Fitting a nanobody to a thiamine-binding protein

The target is a thiamine-binding protein from Chloroflexota, or possibly one domain of it. Its site is a largely helical surface where alanines and leucines lie among charged and polar side chains.

Target sequence: MDPNRTVNIGIQVLPLTEEALPIIERAIATLQANAQLNSDLTVEVGPLETTIEGPFEAAFDAAKAAHLACIEAGADHVVTFIKIADGAGGSMTIEEKTARYRE

Starting nanobody: QVQLQESGGGLVQPGGSLRLSCTASESITGLLYVGWYRQISGKERELVARIAGVTGRADYSDSVKGRFTITRDNTKNTVYLQMNSLKRGDTAVYYCNAIKVVGRSYEEIWGQGTQVTVSS

Folding the sequences together gives this model.
């Protein structure tokens, strides 16, 4: 199995706190900064969750960083949903998965 | 307002070792990345090594893998770059760099730089 295979990770952070929105924004900003600082990562912020595309180790590390950023930003508790789309040769890119539905 | 204080540069012969230190004015676990870039004379700054402040994962440029090791001491807000098997091509000014997520963006913070010279 290729440890550098491209995967798609869907992530949604749910800070269990009074002012959740600034904490969610910090998690998204962390993901976006990681994409700018790692040429192998693509981050797409969606209406329900954020998608991270890239090599498995880097993409999962970015998801972990976003979860922990919620705690650093002051969340007493956070629930994070992570979905991983993966295969022996990797996963389709975000563009490949979505291009046929944008006509 | 994060400030970075670097130390540890100098002159060394090929095959020798040096250890660089960089101390941050705030907790490095609150920084996205802390690490080292270098500027070889006549070239642009390039990443050498960095460590993720929250996760601890280290990234290295291909030119230094196996020879350089980045580590951190969170209680001292300090990162270290152990540089072994130094080559003349490693001669450069080494800059500590930190990335801090601020609002919806990030800030890059740079140290003053320390000269590393590999020469016989």
């Amino acid at each position: 199995m290729d440890p550098n295979r491209t995967v798609n990770i869907g992530i949604q952070v749910l800070p269990l706190t009074e002012e959740a929105l600034p904490i969610i924004e910090r998690a998204i900003a962390t993901l976006q900064a990681n994409a700018q600082l790692n040429s192998d990562l693509t981050v797409e912020v969606g209406p329900l969750e954020t998608t991270i595309e890239g090599p498995f180790e880097a993409a999962f590390d970015a998801a972990k960083a976003a979860h922990l950023a919620c705690i650093e930003a002051g969340a007493d508790h956070v629930v994070t949903f992570i979905k991983i789309a993966d295969g022996a040769g990797g996963s389709m890119t975000i563009e490949e998965k979505t291009a046929r539905y944008r006509e | 307002q994060v400030q970075l204080q670097e130390s540890g540069g100098g002159l060394v012969q090929p095959g020798g070792s040096l250890r660089l230190s960089c101390t941050a004015s705030e907790s490095i676990t609150g920084l996205l990345y802390v690490g080292w870039y270098r500027q070889i004379s006549g070239k642009e700054r390039e990443l050498v090594a960095r460590i993720a402040g929250v996760t601890g994962r280290a990234d290295y440029s291909d030119s230094v893998k196996g020879r350089f090791t980045i580590t951190r001491d969170n209680t001292k807000n300090t990162v270290y770059l152990q540089m072994n098997s130094l080559k003349r091509g490693d001669t450069a000014v080494y800059y500590c760099n930190a990335i801090k997520v601020v609002g919806r963006s990030y800030e890059e913070i740079w140290g003053q730089g320390t000269q590393v010279t590999v020469s016989s």

Residues are numbered sequentially along each chain, not by an antibody scheme. Every structure and binding effect described here is computed rather than measured. Each trial mutates the working design, the best binder so far, and is compared with it.

Trial 1 puts serine in place of Val54 and tyrosine in place of Arg57, both in the binder's CDR2 loop. The valine rests on target Leu68, the arginine on target Asp61. Here is what the pair does: it raises predicted affinity greatly. Ser54 still meets Leu68, while Tyr57 spreads over target Glu57, Ala58 and Asp61. The broad ring may outweigh the hydrogen bonds that binder Tyr33 and Arg50 lose to target Asn38, but neither mutation is tested alone. This becomes the working design.

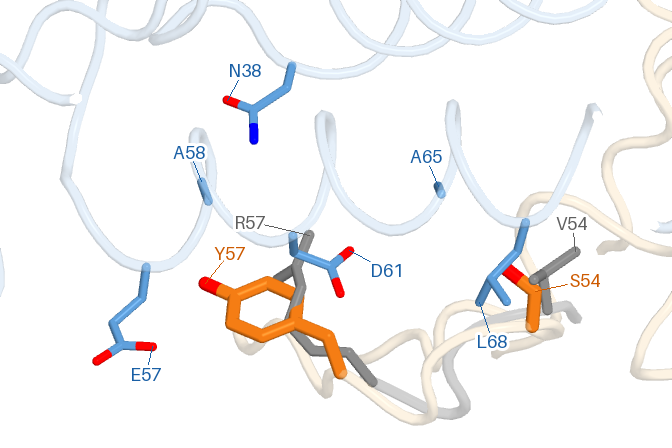
Tyrosine for Arg57 and serine for Val54 near target Glu57, Asp61 and Leu68, with old side chains gray, new ones orange and target residues blue. Each close-up shows one of several predicted models, with close polar atoms joined by dashes; a bond that most other predictions lack is treated as absent in the text.

Trial 2 puts asparagine in place of Ala52, leucine in place of Ser54 and arginine back in place of Tyr57. The alanine grazes target Asp61; the others sit as just described. The variant's predicted binding outperforms the working design's. Leu54 lies against target Ala65, Leu68, Ala69 and Glu72, Asn52 brushes target Asn34, Asp61 and Ala65, and Arg57 contacts only Asp61. Binder Leu32 also gains target Asn34. Leucine plausibly helps by covering a mostly nonpolar patch, though its share is uncertain. All three mutations are carried forward.

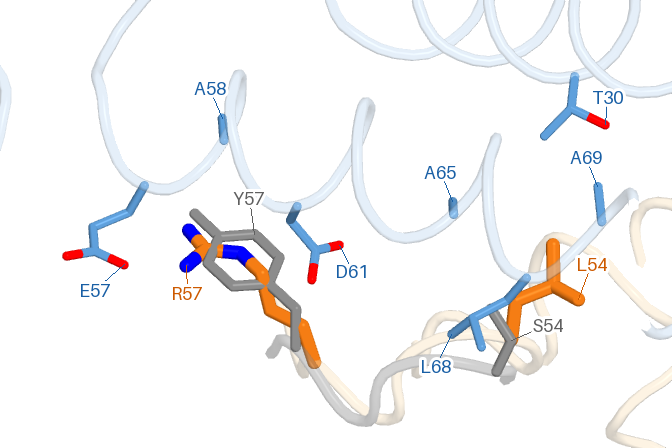
Leucine for Ser54 and arginine for Tyr57 near target Asp61, Ala65, Leu68 and Ala69.

Trial 3 tries tyrosine in place of Gly30 in CDR1, with leucine in place of Ile99 and phenylalanine in place of Val101 in CDR3. The glycine skims target Glu72, the isoleucine sits on target Leu37, and the valine on target Arg26 and Ala29. In brief, the prediction is much worse. The new residues keep the same partners, but binder Leu32 leaves target Asn34 and binder Tyr106 leaves Leu37, although binder Arg50 now leans on Leu37. The added bulk may displace neighbors.

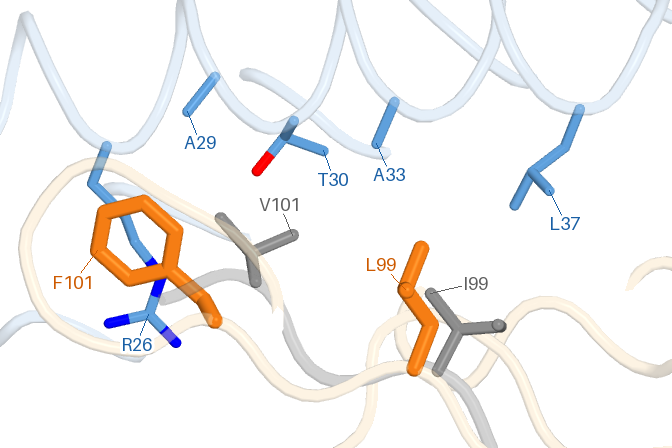
Phenylalanine for Val101 and leucine for Ile99 near target Arg26, Ala29 and Leu37.

Trial 4 introduces serine in place of Gly30, leucine in place of Arg50 and asparagine in place of Asp59. The glycine is near target Glu72. Arg50, in CDR2, hydrogen-bonds to the target's Leu37 backbone and Asn38, which Asp59 just reaches. These mutations severely impair modelled binding. Neither Leu50 nor Asn59 holds a lasting contact, and several neighboring contacts loosen, though binder Asn52 gains a bond to target Asp61. Leucine's side chain cannot donate hydrogen bonds, a likely part of the cost.

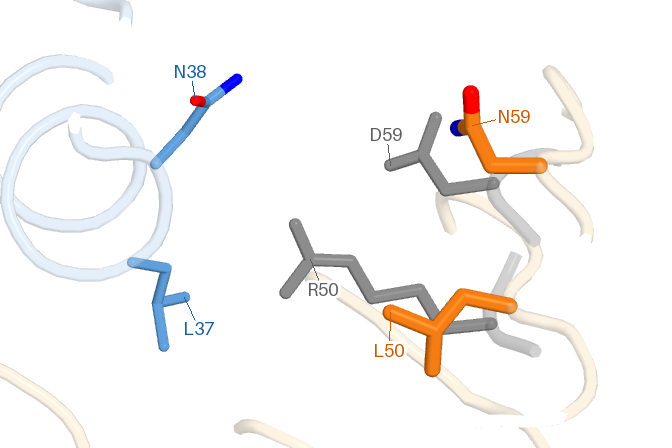
Leucine for Arg50 and asparagine for Asp59 near target Leu37 and Asn38.

Trial 5 uses methionine in place of Leu54 and glutamate in place of Thr55. The leucine covers the patch around target Leu68. The threonine hydrogen-bonds to target Asp61 and nestles against Lys64 and Ala65. The predicted result is a large loss. No reliable bound arrangement emerges, so the reason is conjecture: glutamate would set a negative charge beside Asp61 and remove the hydroxyl donor.

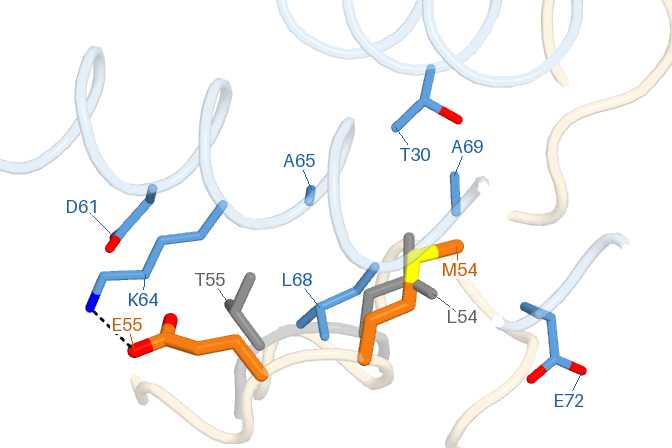
Methionine for Leu54 and glutamate for Thr55 near target Asp61, Lys64 and Leu68.

Trial 6 places phenylalanine at Gly30, leucine at Arg50 and aspartate at Leu54. The old residues lie by target Glu72, Asn38 and Leu68, respectively. Together the mutations lower expected affinity sharply. The complex cannot be modelled with confidence. Besides the loss of arginine's donors, aspartate would probably suit a nonpolar patch bordered by Glu72 poorly.

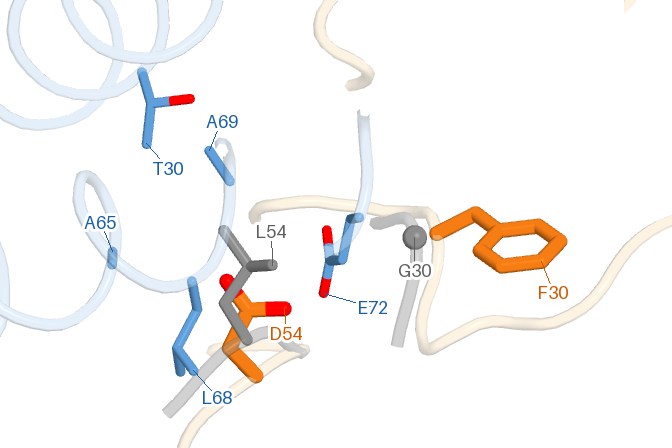
Aspartate for Leu54 and phenylalanine for Gly30 near target Ala65, Leu68 and Glu72.

Trial 7 tests valine in place of Leu32, which rests on target Ala33 and Asn34, and glycine in place of Asn52, lightly touching the target around Asp61. The variant's computed binding falls far below the working design's. Val32 retains only Ala33 and Gly52 has no stable partner. Binder Tyr33 no longer packs against Asn34, nor binder Tyr106 against target Leu37. The smaller residues may leave the interface underfilled.

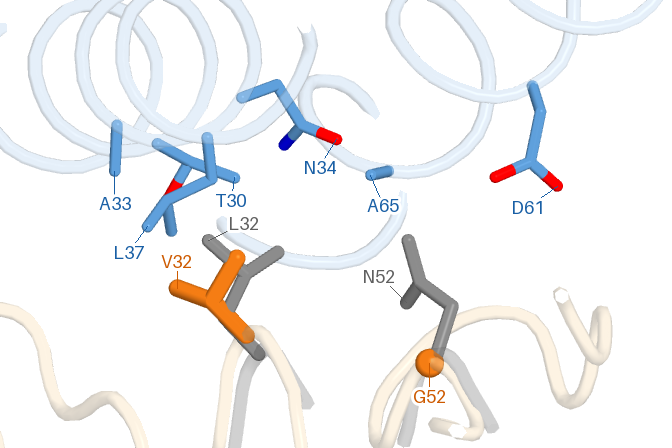
Valine for Leu32 and glycine for Asn52 near target Ala33, Asn34 and Asp61.

Trial 8 puts isoleucine in place of Thr29, serine in place of Leu54 and tyrosine in place of Arg57. The threonine, in CDR1, grazes target Glu72; the others contact the Leu68 patch and Asp61. In a word, the prediction is worse. Tyr57 regains its broad footprint and Ser54 hydrogen-bonds to Glu72, but target Ala65 and Ala69 lose their contact with position 54. Ile29 adds no new partner. This partial reversal of trial 2 suggests that leucine with arginine is the more favorable pairing.

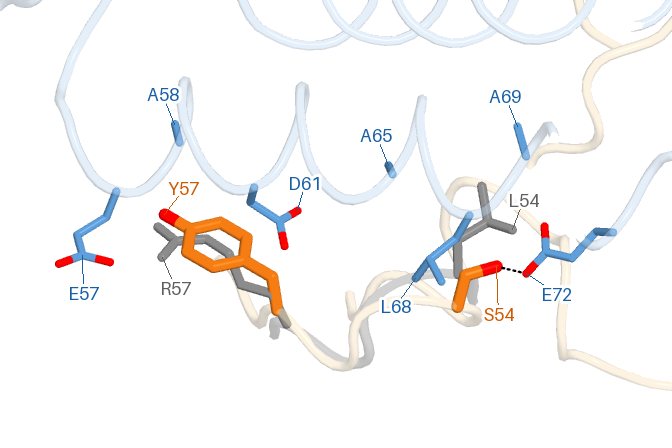
Serine for Leu54 and tyrosine for Arg57 near target Glu57, Asp61, Leu68 and Glu72.

Trial 9 has lysine in place of Asn52 and valine in place of Arg57, both neighbors of target Asp61. The pair greatly weakens predicted binding. Lys52 forms a salt bridge with Asp61 and a hydrogen bond to target Asn34, and Val57 still touches Asp61. However, binder Tyr33 loses both its bond and its packing with Asn34. Lysine may be displacing an existing partner, so a new salt bridge need not be a net gain.

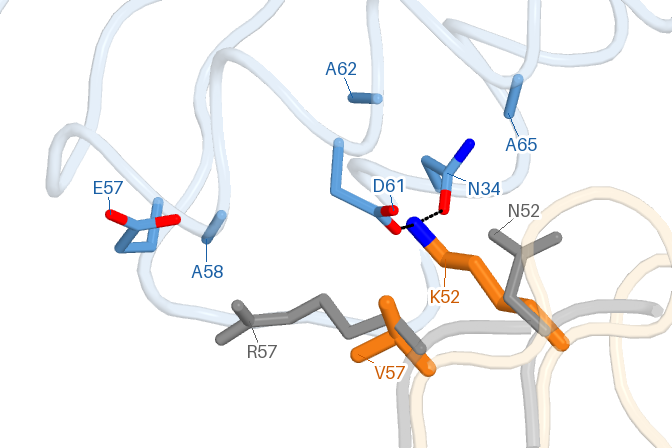
Lysine for Asn52 and valine for Arg57 near target Asn34 and Asp61.

Trial 10 combines methionine in place of Leu32, asparagine in place of Thr55 and arginine in place of Tyr106. Leu32 meets target Ala33 and Asn34, Thr55 bonds to target Asp61, and Tyr106, in CDR3, lies across target Ala33, Gln36 and Leu37. The computed verdict is a heavy loss. With no trustworthy model of the complex and separate contact regions altered at once, the cause cannot be assigned.

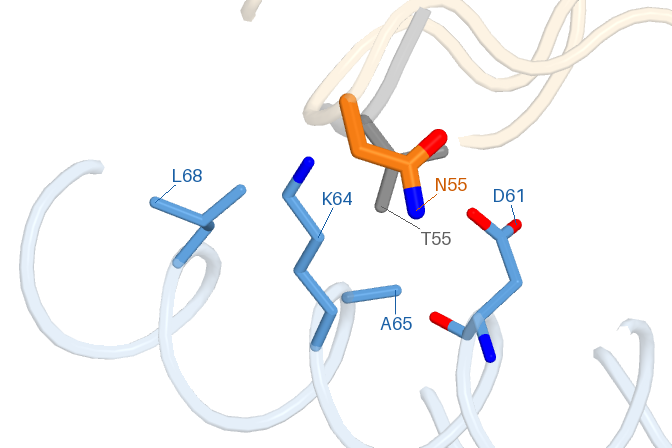
Asparagine for Thr55, overlaid on the working design's pose, near target Asp61, Lys64 and Ala65.

Trial 11 sets tyrosine in place of Thr55, leucine in place of Ile99 and leucine in place of Gly103. The old residues contact target Asp61, Leu37 and, faintly, Ala29, respectively. This combination lowers predicted affinity greatly. The binder's placement is uncertain, but a tyrosine ring may be too large for the space that threonine occupies.

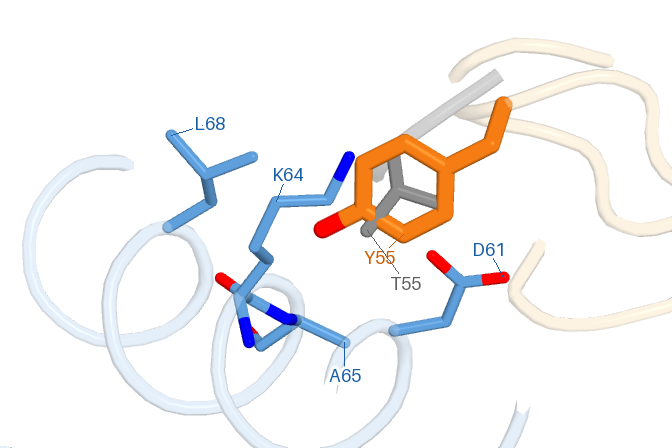
Tyrosine for Thr55 near target Asp61, Lys64, Ala65 and Leu68.

Trial 12 puts asparagine in place of both Leu32, on target Ala33 and Asn34, and Val101, on target Arg26 and Ala29. The variant's modelled binding badly underperforms the working design's. Asn101 keeps its partners and adds a hydrogen bond to target Thr30, but Asn32 makes only glancing contacts, and binder Tyr106 slips off target Leu37. Polar bonds apparently fail to repay the lost nonpolar packing.

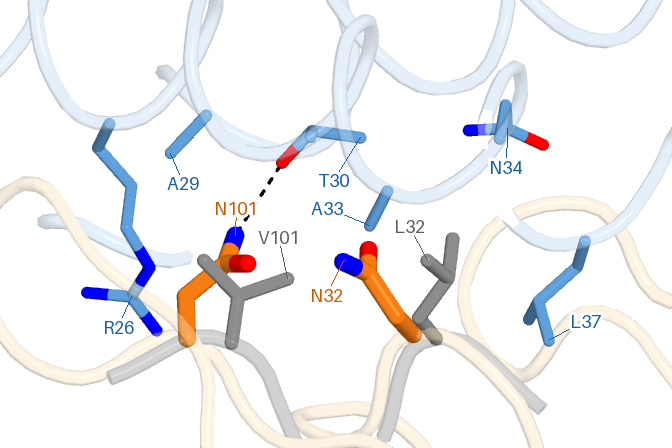
Asparagine for Val101 and Leu32 near target Ala29, Thr30 and Ala33.

Trial 13 uses valine in place of Leu54, tyrosine in place of Arg57 and valine in place of Ile99. The old residues contact the target's Leu68 patch, Asp61 and Leu37. The prediction, in short, is far worse. Val54 reaches only Leu68, Tyr57 meets target Glu57 and Asp61, and Val99 stays on Leu37. Since tyrosine appears in the gain of trial 1, the shortened side chains are the likelier cause.

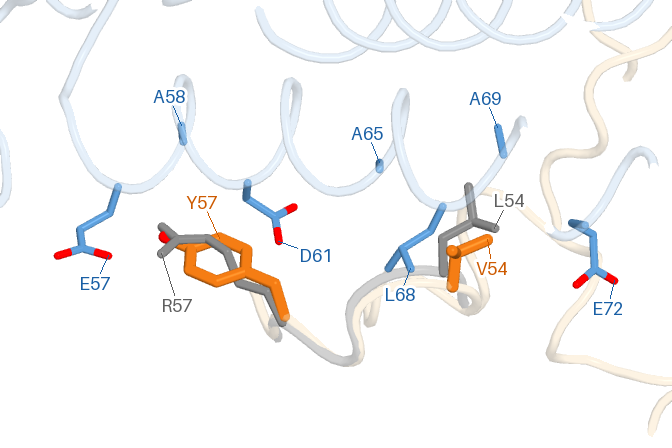
Valine for Leu54 and tyrosine for Arg57 near target Glu57, Asp61 and Leu68.

Trial 14 introduces glutamine in place of Arg50, bonded to target Leu37 and Asn38, and tyrosine in place of Asn52, close to target Asn34 and Asp61. These mutations strongly impair expected binding. No dependable complex is found. Glutamine may be too short to reach arginine's partners, or tyrosine may crowd the interface.

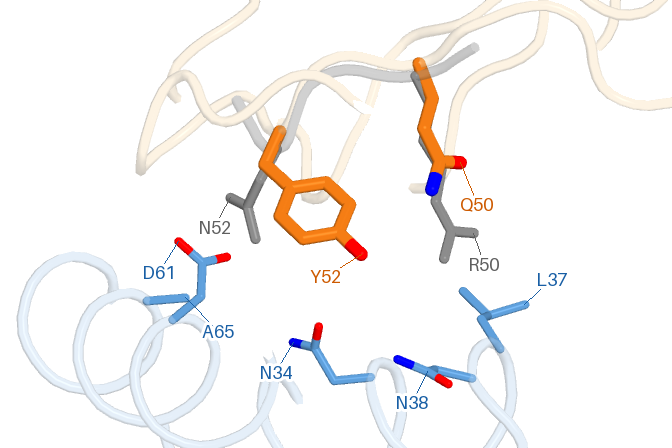
Tyrosine for Asn52 and glutamine for Arg50 near target Asn34, Asn38 and Asp61.

Trial 15 tries tyrosine in place of Arg50 and leucine in place of Arg57, whose partners include target Asn38 and Asp61, respectively. The prediction is a large loss. The binding geometry is unresolved, although removing positive charge near an acidic surface could contribute, as could losing Arg50's hydrogen bonds.

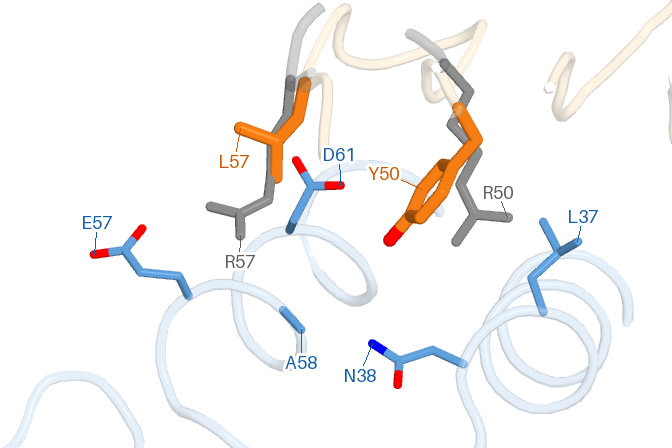
Leucine for Arg57 and tyrosine for Arg50 near target Leu37, Asn38 and Asp61.

Trial 16 puts leucine in place of Arg50, tyrosine in place of Arg57 and serine in place of Tyr106. Arg57 touches target Asp61, while Arg50 and Tyr106 both engage target Leu37. The set reduces computed affinity steeply. Tyr57 adds target Glu57, but Leu50 makes no sustained contact and Ser106 only skims target Gln36. Weakening the grip around Leu37 probably explains much of the drop.

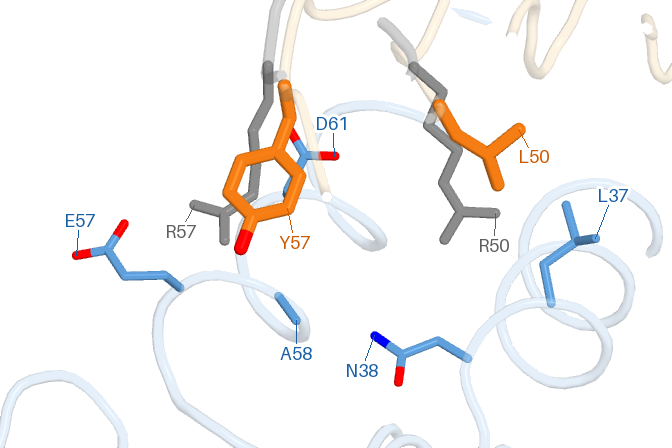
Tyrosine for Arg57 and leucine for Arg50 near target Leu37, Asn38 and Asp61.

The best design overall is that of trial 2. It differs from the start by asparagine in place of Ala52 and leucine in place of Val54, has a confidently modelled interface, and is predicted to bind far better.

Final nanobody: QVQLQESGGGLVQPGGSLRLSCTASESITGLLYVGWYRQISGKERELVARINGLTGRADYSDSVKGRFTITRDNTKNTVYLQMNSLKRGDTAVYYCNAIKVVGRSYEEIWGQGTQVTVSS

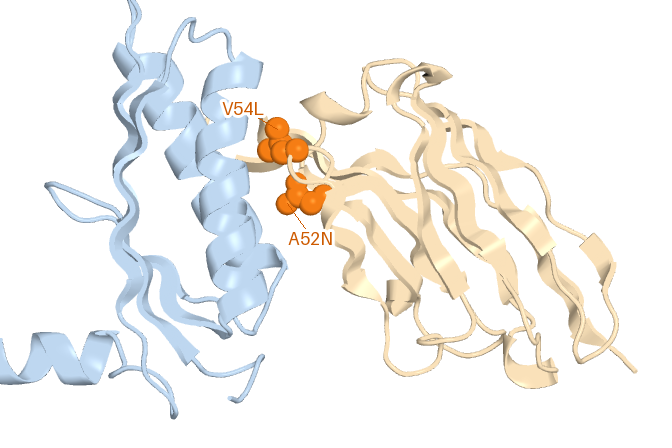
The final complex, with the target pale blue, the binder pale orange and the side chains that differ from the start as orange spheres.

For this target, the predictions favor nonpolar packing framed by well-placed polar groups. Binder Leu54 covers the patch around target Leu68, while binder Leu32, Ile99, Val101 and Tyr106 cover the stretch from target Arg26 to Leu37. Binder Tyr33 and Arg50 supply hydrogen bonds around target Asn34 and Asn38, and the compact hydroxyl-bearing Thr55 bonds to target Asp61. Binder Arg104, never varied, pairs with target Glu25. Position 52 does well with a modest polar side chain, and position 57 with arginine or, in some settings, tyrosine.

The predictions argue against replacing the binder's Arg50 or Thr55, shrinking its Leu32 or Tyr106, bringing acidic side chains near target Asp61 or Glu72, and trading established packing for a new polar bond. Because every trial combines mutations, these preferences for individual positions remain inferences.